# Minibinder design against an Actinomycetes monooxygenase

The target was a monooxygenase from Actinomycetes.

Target sequence: MPVVVVATLTAKPESVDTVREILTAAVEEVHGEPGCQLYSLHQTGETFVFVEQWADEEALKVHSSAPAVAKMFTAAGEHLTGQPDIKMLQPIPAGNSSKGQLRP

Starting binder: MSEFEKDKKQLLKYMRTILRSLLGDVLSEEEIKEAVRLLDKAFDEAAAEIPDDEEKKIELAHKIYAEFIDIYFKIAKARRAERAAQQ

The predicted pose of the binder on its target:
């Protein structure tokens, strides 16, 4: 079953550009990870949000220890105001398949 | 603080966040604290074997981190399966 993750990271005010660069650089490498169905970065002010979909819990486990995400957090961590907020979600597909889920 | 110590500190924080956020339904806060303590110890023991090579210490730390994540996800999977079988 697919797993959806929403991860929120808040940069220190002086580090917003640095954090954006670090997080953006990780995206292409993460797209190459097995079972990655969505890894999409968003920003509002100093806050960055990843919206992610993984094919199953095994894919999420592999991502959680993968080089890209480990390097990302070791580079970005000192530039964040606190620990990331990470929510693991089960999709509830509904209505039109192209509108009622992130990825089929 | 050395580059190894900075890297280790961030991996320990991330380990705690991952375990709490993804596995907190089957790992207690006490178990999560112990997991982080054990990872910290493993980092230090591995680094002691190669005291003069910062790049290798960092590389090894990421490898050990990945092994710990794998272990705790396997524990969580087993506990979730046991919970489901008892319901």
């Amino acid at each position: 079953m697919p797993v959806v993750v929403v991860a929120t990271l808040t940069a220190k005010p002086e580090s917003v550009d640095t954090v954006r660069e670090i997080l953006t650089a990780a995206v292409e490498e993460v797209h190459g990870e097995p079972g990655c169905q969505l890894y999409s970065l968003h920003q509002t002010g100093e806050t960055f949000v990843f919206v992610e979909q993984w094919a199953d819990e095994e894919a999420l486990k592999v991502h959680s220890s993968a080089p890209a995400v480990a390097k990302m957090f070791t580079a970005a961590g000192e530039h964040l105001t606190g620990q990331p907020d990470i929510k693991m979600l089960q999709p509830i597909p509904a209505g039109n398949s192209s509108k009622g889920q992130l990825r089929p | 603080m050395s580059e190894f110590e900075k890297d280790k500190k961030q991996l320990l924080k991330y380990m705690r966040t991952i375990l709490r956020s993804l596995l907190g339904d089957v790992l207690s806060e006490e178990e999560i604290k112990e997991a982080v303590r054990l990872l910290d110890k493993a980092f230090d023991e591995a680094a002691a074997e190669i005291p003069d090579d910062e790049e290798k210490k960092i590389e090894l730390a990421h490898k050990i981190y990945a092994e710990f994540i794998d272990i705790y996800f396997k524990i969580a999977k087993a506990r979730r399966a046991e919970r489901a079988a008892q319901q």

All structures were computed, and each change in binding reflects a model's assessment of the predicted interface rather than a measurement.

## Trial 1: T17Q/L22E/F73D

In the starting binder, the first parent sequence, T17 hydrogen-bonded to target Q83, L22 rested against target L60 and M88, and F73 lay on target K61. Predicted binding was far weaker, and the variant could not be placed reliably. Putting charges at two hydrophobic contacts was a plausible cause.

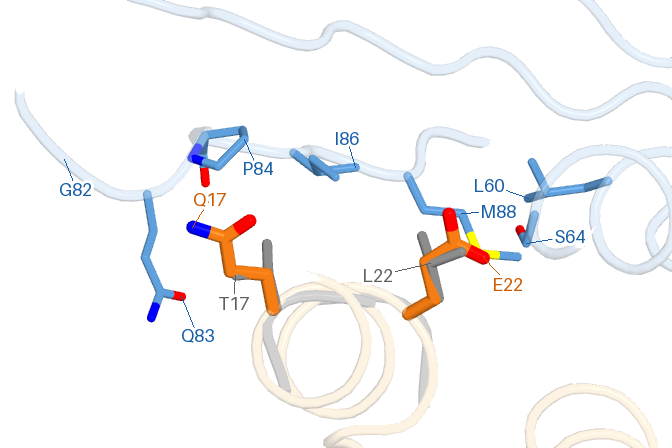
L22E and T17Q overlaid on the parent pose near target L60, Q83 and M88, with old side chains gray, new ones orange and target residues blue. Here and below, any dashes link polar atoms that lie close in one sampled model; a bond that most other predictions lack is treated as absent in the text.

## Trial 2: D7E/K13G/D70F

Binder D7 hydrogen-bonded to target T74, K13 grazed target Q83, and D70 formed a salt bridge with target K61. The variant was predicted to bind far more weakly, with no dependable pose. Phenylalanine cannot form that salt bridge, and glycine may have loosened the binder's first helix.

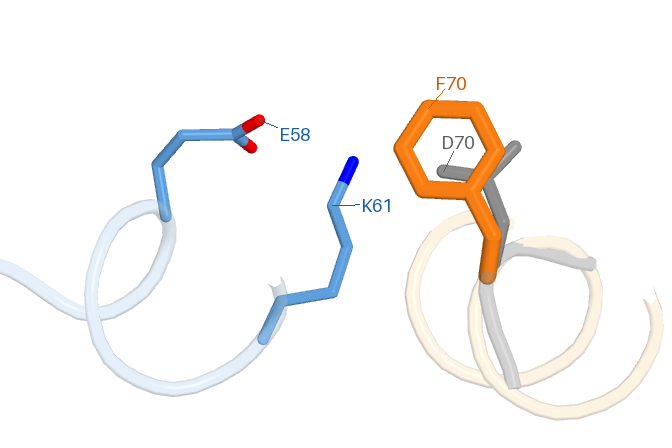
D70F overlaid on the parent pose, beside target E58 and K61.

## Trial 3: R20E/S21E/L22A

Binder R20 had no lasting contact, S21 touched target I86, and L22 met target L60 and M88. Predicted binding became much weaker. A22 reached only M88, while E21 set a charge against the nonpolar I86, so both probably suited this hydrophobic patch poorly.

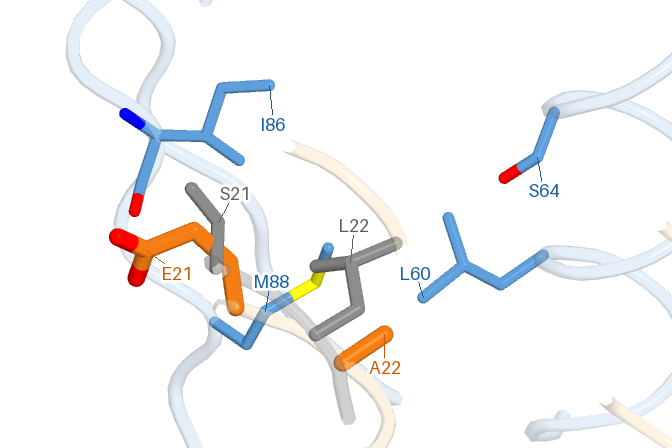
L22A and S21E near target L60, I86 and M88.

## Trial 4: T17S/S21G

Binder T17 bonded to target Q83 and leaned on P84 and I86, with S21 also against I86. The variant was predicted to bind more tightly and became the parent sequence. S17 hydrogen-bonded to the backbone of target P84, and G21 only brushed the target strand. Binder K13 and R16 gained bonds to Q83, and I18 reached I86, suggesting that smaller side chains let the helix settle closer.

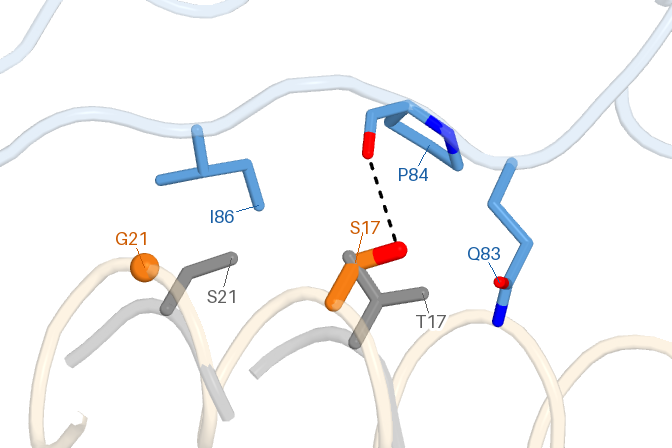
T17S and S21G beside target Q83, P84 and I86.

## Trial 5: Y14N/L22F

Binder Y14 lay against target V69 and F73, and L22 against target L60, I86 and M88. Predicted binding was much weaker. F22 added target V5, but N14 lost V69, and binder D7 and Q10 slipped off target T74. The ring may have displaced the helix, or asparagine may have been too polar for its neighbors.

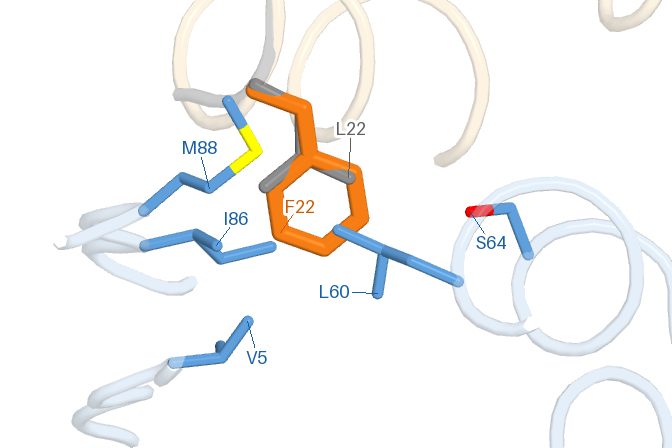
L22F among target V5, L60, I86 and M88.

## Trial 6: Q10W/Y14W

Binder Q10 contacted target T74 and G77, and Y14 covered target V69 and F73. This pair was predicted to bind more weakly. W10 extended to target E78, and W14 traded V69 for P84, but binder D7, R16 and S17 all lost contacts. The bulky rings likely disturbed the helix's seating.

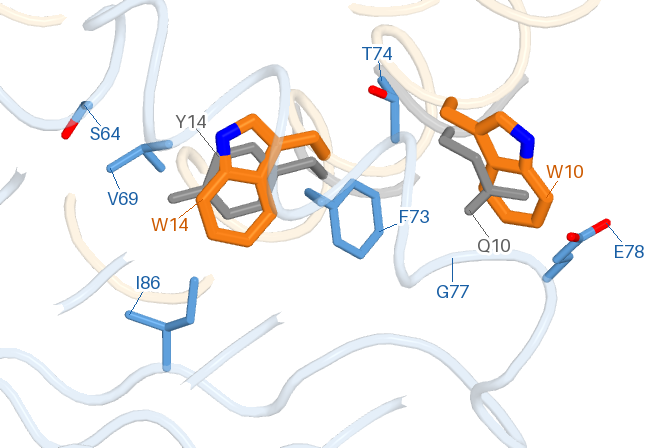
Y14W and Q10W near target V69, F73, T74 and E78.

## Trial 7: S17T/A66R

Binder S17 bonded to the backbone of target P84, while A66 scarcely reached target S65. Predicted binding was weaker. R66 leaned on S65 and T17 bonded to Q83 instead, while binder R16 lost Q83 and I18 lost I86. Threonine's extra methyl may have undone the closer fit, although arginine could also have contributed.

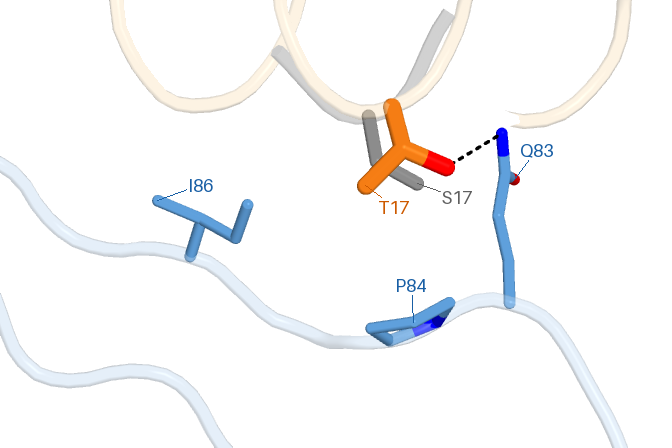
S17T beside target Q83, P84 and I86.

## Trial 8: I18L/G21F

Binder I18 touched target S64 and I86, and G21 skimmed target I86, K87 and M88. The variant was predicted to bind far more weakly. It adopted a different pose, with L18 on target S65, V69 and A70, and F21 on target F73, G77 and P84. The original pose probably had little room for a ring at position 21.

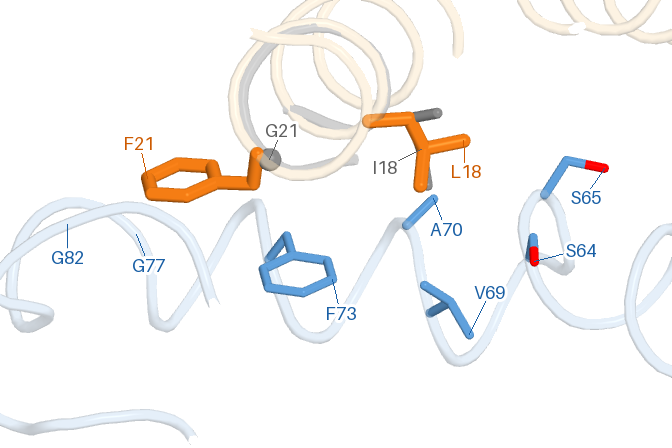
G21F and I18L near target S65, V69 and F73, with the old binder overlaid on the new pose.

## Trial 9: R16S/I18W

Binder R16 hydrogen-bonded to target Q83, and I18 sat against target S64 and I86. Predicted binding weakened. S16 hardly reached Q83, and W18 kept only S64. Serine was perhaps too short for the bond, and tryptophan too large to fit beside I86.

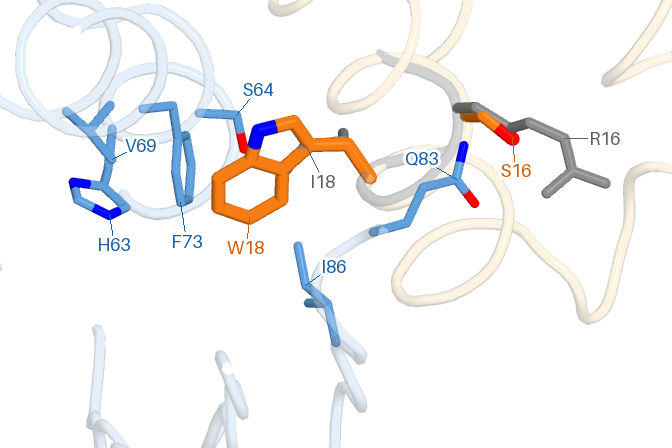
I18W and R16S near target S64, Q83 and I86.

## Trial 10: K13L/R16D

Binder K13 lay along target Q83 with a backbone hydrogen bond, and R16 also bonded to Q83. Predicted binding was stronger, making this the parent sequence. L13 added contact with target F73, and D16 kept a bond to Q83, whose amide can partner either charge. Binder L22 also reached target V5, and binder I69 and F73 reached target S64. Leucine against the aromatic ring plausibly helped, though neither substitution was tested alone.

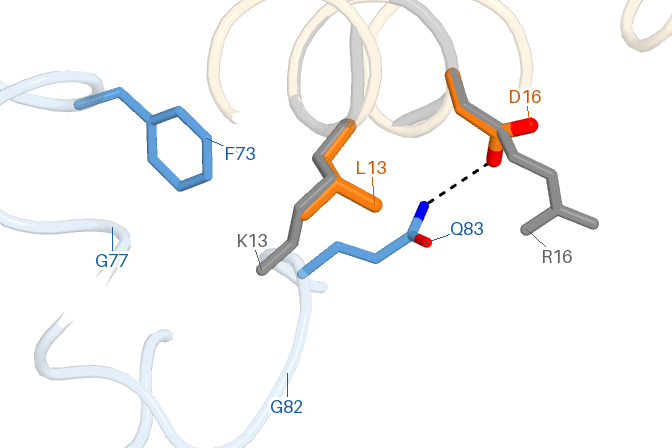
K13L and R16D near target F73 and Q83.

## Trial 11: Q10N/Y14L/A78E

Binder Q10 touched target F73, T74 and G77, Y14 touched target V69 and F73, and A78 had no lasting contact. The variant was predicted to bind more tightly and replaced the parent sequence. N10 added a hydrogen bond to the backbone of T74, L14 kept F73, and binder E78 stayed clear of the target. Binder D70 also bonded to target S65. The shorter amide and compact leucine may together have fitted the target helix better.

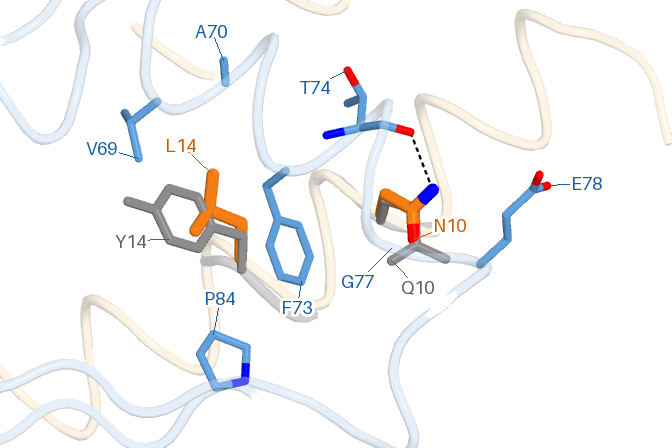
Q10N and Y14L near target V69, F73, T74 and G77.

## Trial 12: S17M/A66N

Binder S17 now bonded to target Q83 and touched P84, while A66 rested on target S65. Much weaker binding was predicted. N66 kept S65, and M17 spread over target F73, P84 and I86 without the hydrogen bond. Binder D7 and N10 lost contacts, suggesting that methionine wedged the helix outward.

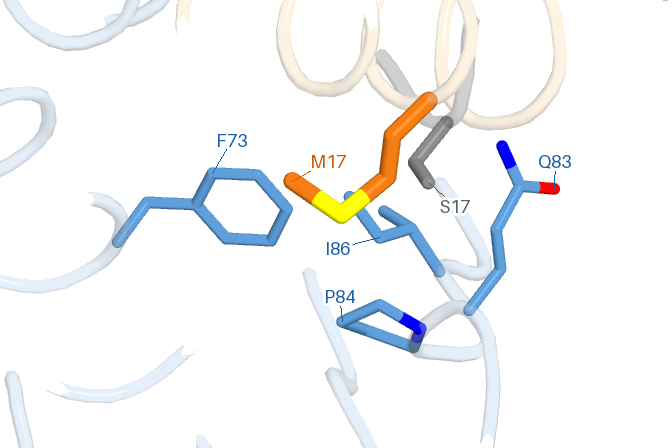
S17M among target F73, Q83, P84 and I86.

## Trial 13: S17M/G21F/D70W

Binder S17 bonded to target Q83, G21 skimmed the strand around target I86, and D70 bonded to target S65. Predicted binding was far weaker. M17 and F21 both pressed on I86, and W70 lay on target K61 while still bonding to S65. Binder L22 lost target V5 and I86, so the added bulk probably lifted it from its patch.

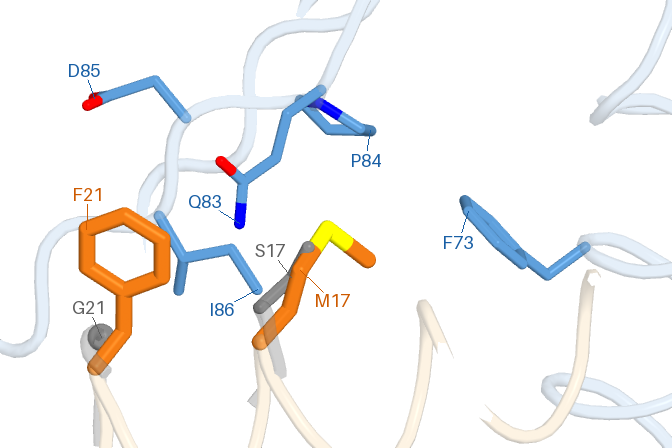
S17M and G21F near target F73, P84 and I86.

## Trial 14: D70S/F73I

Binder D70 bonded to target S65, and binder F73 spanned target K61 and S64. The pair was predicted to bind more weakly. S70 made only glancing contact, and I73 kept just K61. The smaller side chains seemed to lack the reach needed here.

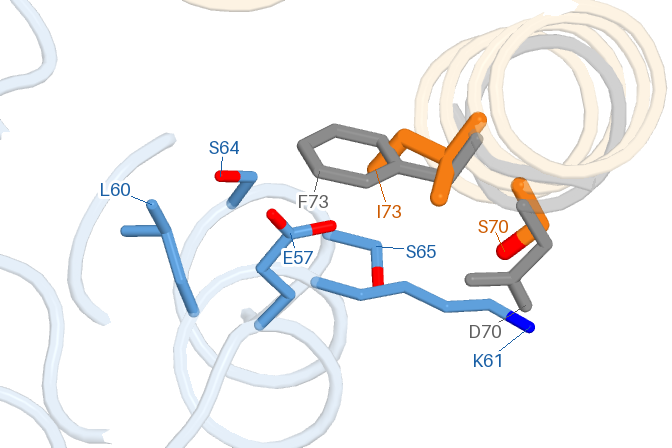
F73I and D70S near target K61, S64 and S65.

## Trial 15: L13Y/L22W/I69L

Binder L13 touched target F73, L22 nestled among target V5, L60, I86 and M88, and I69 met target S64 and S65. Predicted binding became far weaker. Y13 moved to Q83, W22 exchanged V5 for S64, and L69 lost S65. Binder D7, N10 and L11 all left target T74, as though the larger rings had tilted the helix.

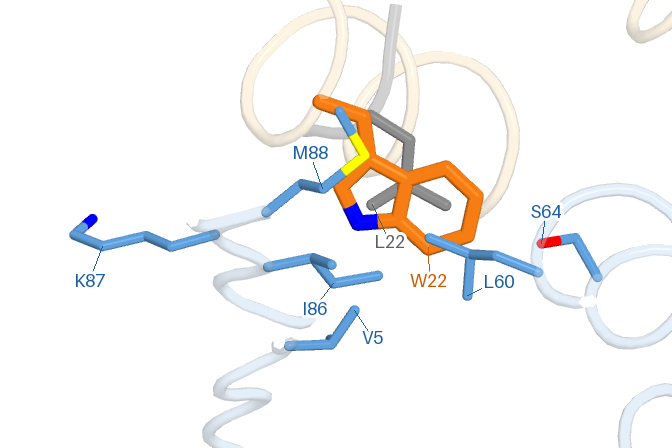
L22W near target V5, L60, S64, I86 and M88.

## Trial 16: I18V/L22M

Binder I18 touched target S64, and L22 covered target V5, L60, I86 and M88. Predicted binding was about unchanged, and the parent sequence was kept. V18 only grazed I86, while M22 retained L60, I86 and M88. Binder G21 gained a backbone hydrogen bond with M88, but L13 lost target F73 and Y65 lost its bond to target S64. Flexible methionine appeared to be a workable replacement for leucine.

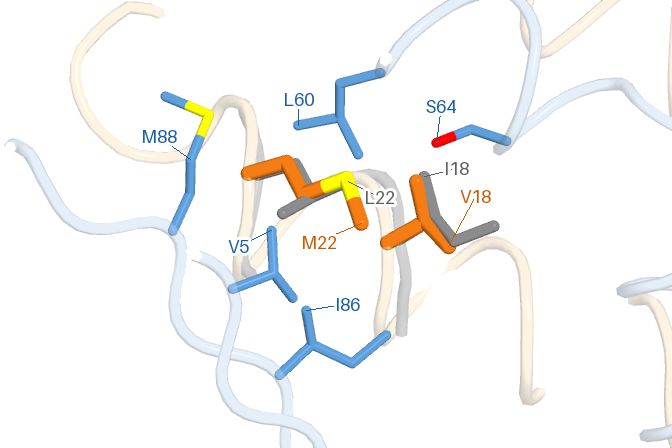
L22M and I18V near target L60, S64, I86 and M88.

## Final design and what the target favors

The best design came from trial 11 and carried Q10N/K13L/Y14L/R16D/T17S/S21G/A78E. It was predicted to bind far more tightly than the starting binder, with a confidently modelled interface.

Final binder: MSEFEKDKKNLLLLMDSILRGLLGDVLSEEEIKEAVRLLDKAFDEAAAEIPDDEEKKIELAHKIYAEFIDIYFKIAKERRAERAAQQ

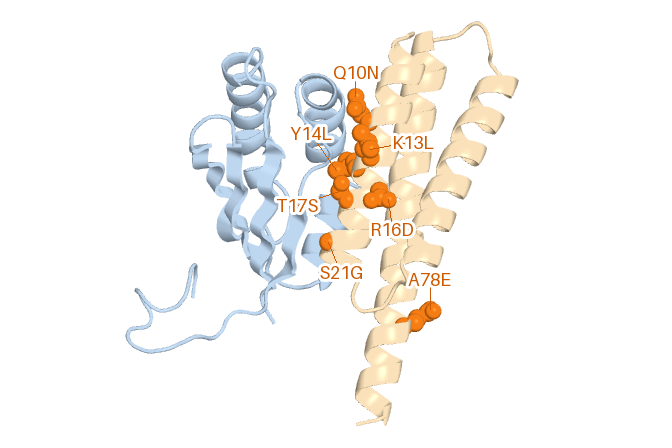
The final complex, with the target pale blue, the binder pale orange and the substituted side chains as orange spheres.

Substitutions always came in groups, so preferences at single positions are inferences. On the binder's first helix, the predictions favor a medium-sized nonpolar side chain at 22, leucine or methionine, against target L60, I86 and M88. They favor small residues at 17 and 21, serine and glycine, where the helix passes target P84 and I86. Leucines at 13 and 14 suit target F73, while N10 and D16 provide hydrogen bonds to the T74 backbone and Q83.

On the third helix, the predictions support keeping binder D70 by target S65 and binder F73 across target K61 and S64. Binder Y65, bonded to the S64 backbone, and R80, paired with target E57, also contribute contacts but were never varied.

The predictions argue against new aromatic rings at binder positions 10, 13, 14, 18, 21, 22 and 70, larger residues at 17, and acidic residues at 21, 22 or 73. They favor a close-lying helix with compact side chains over added bulk.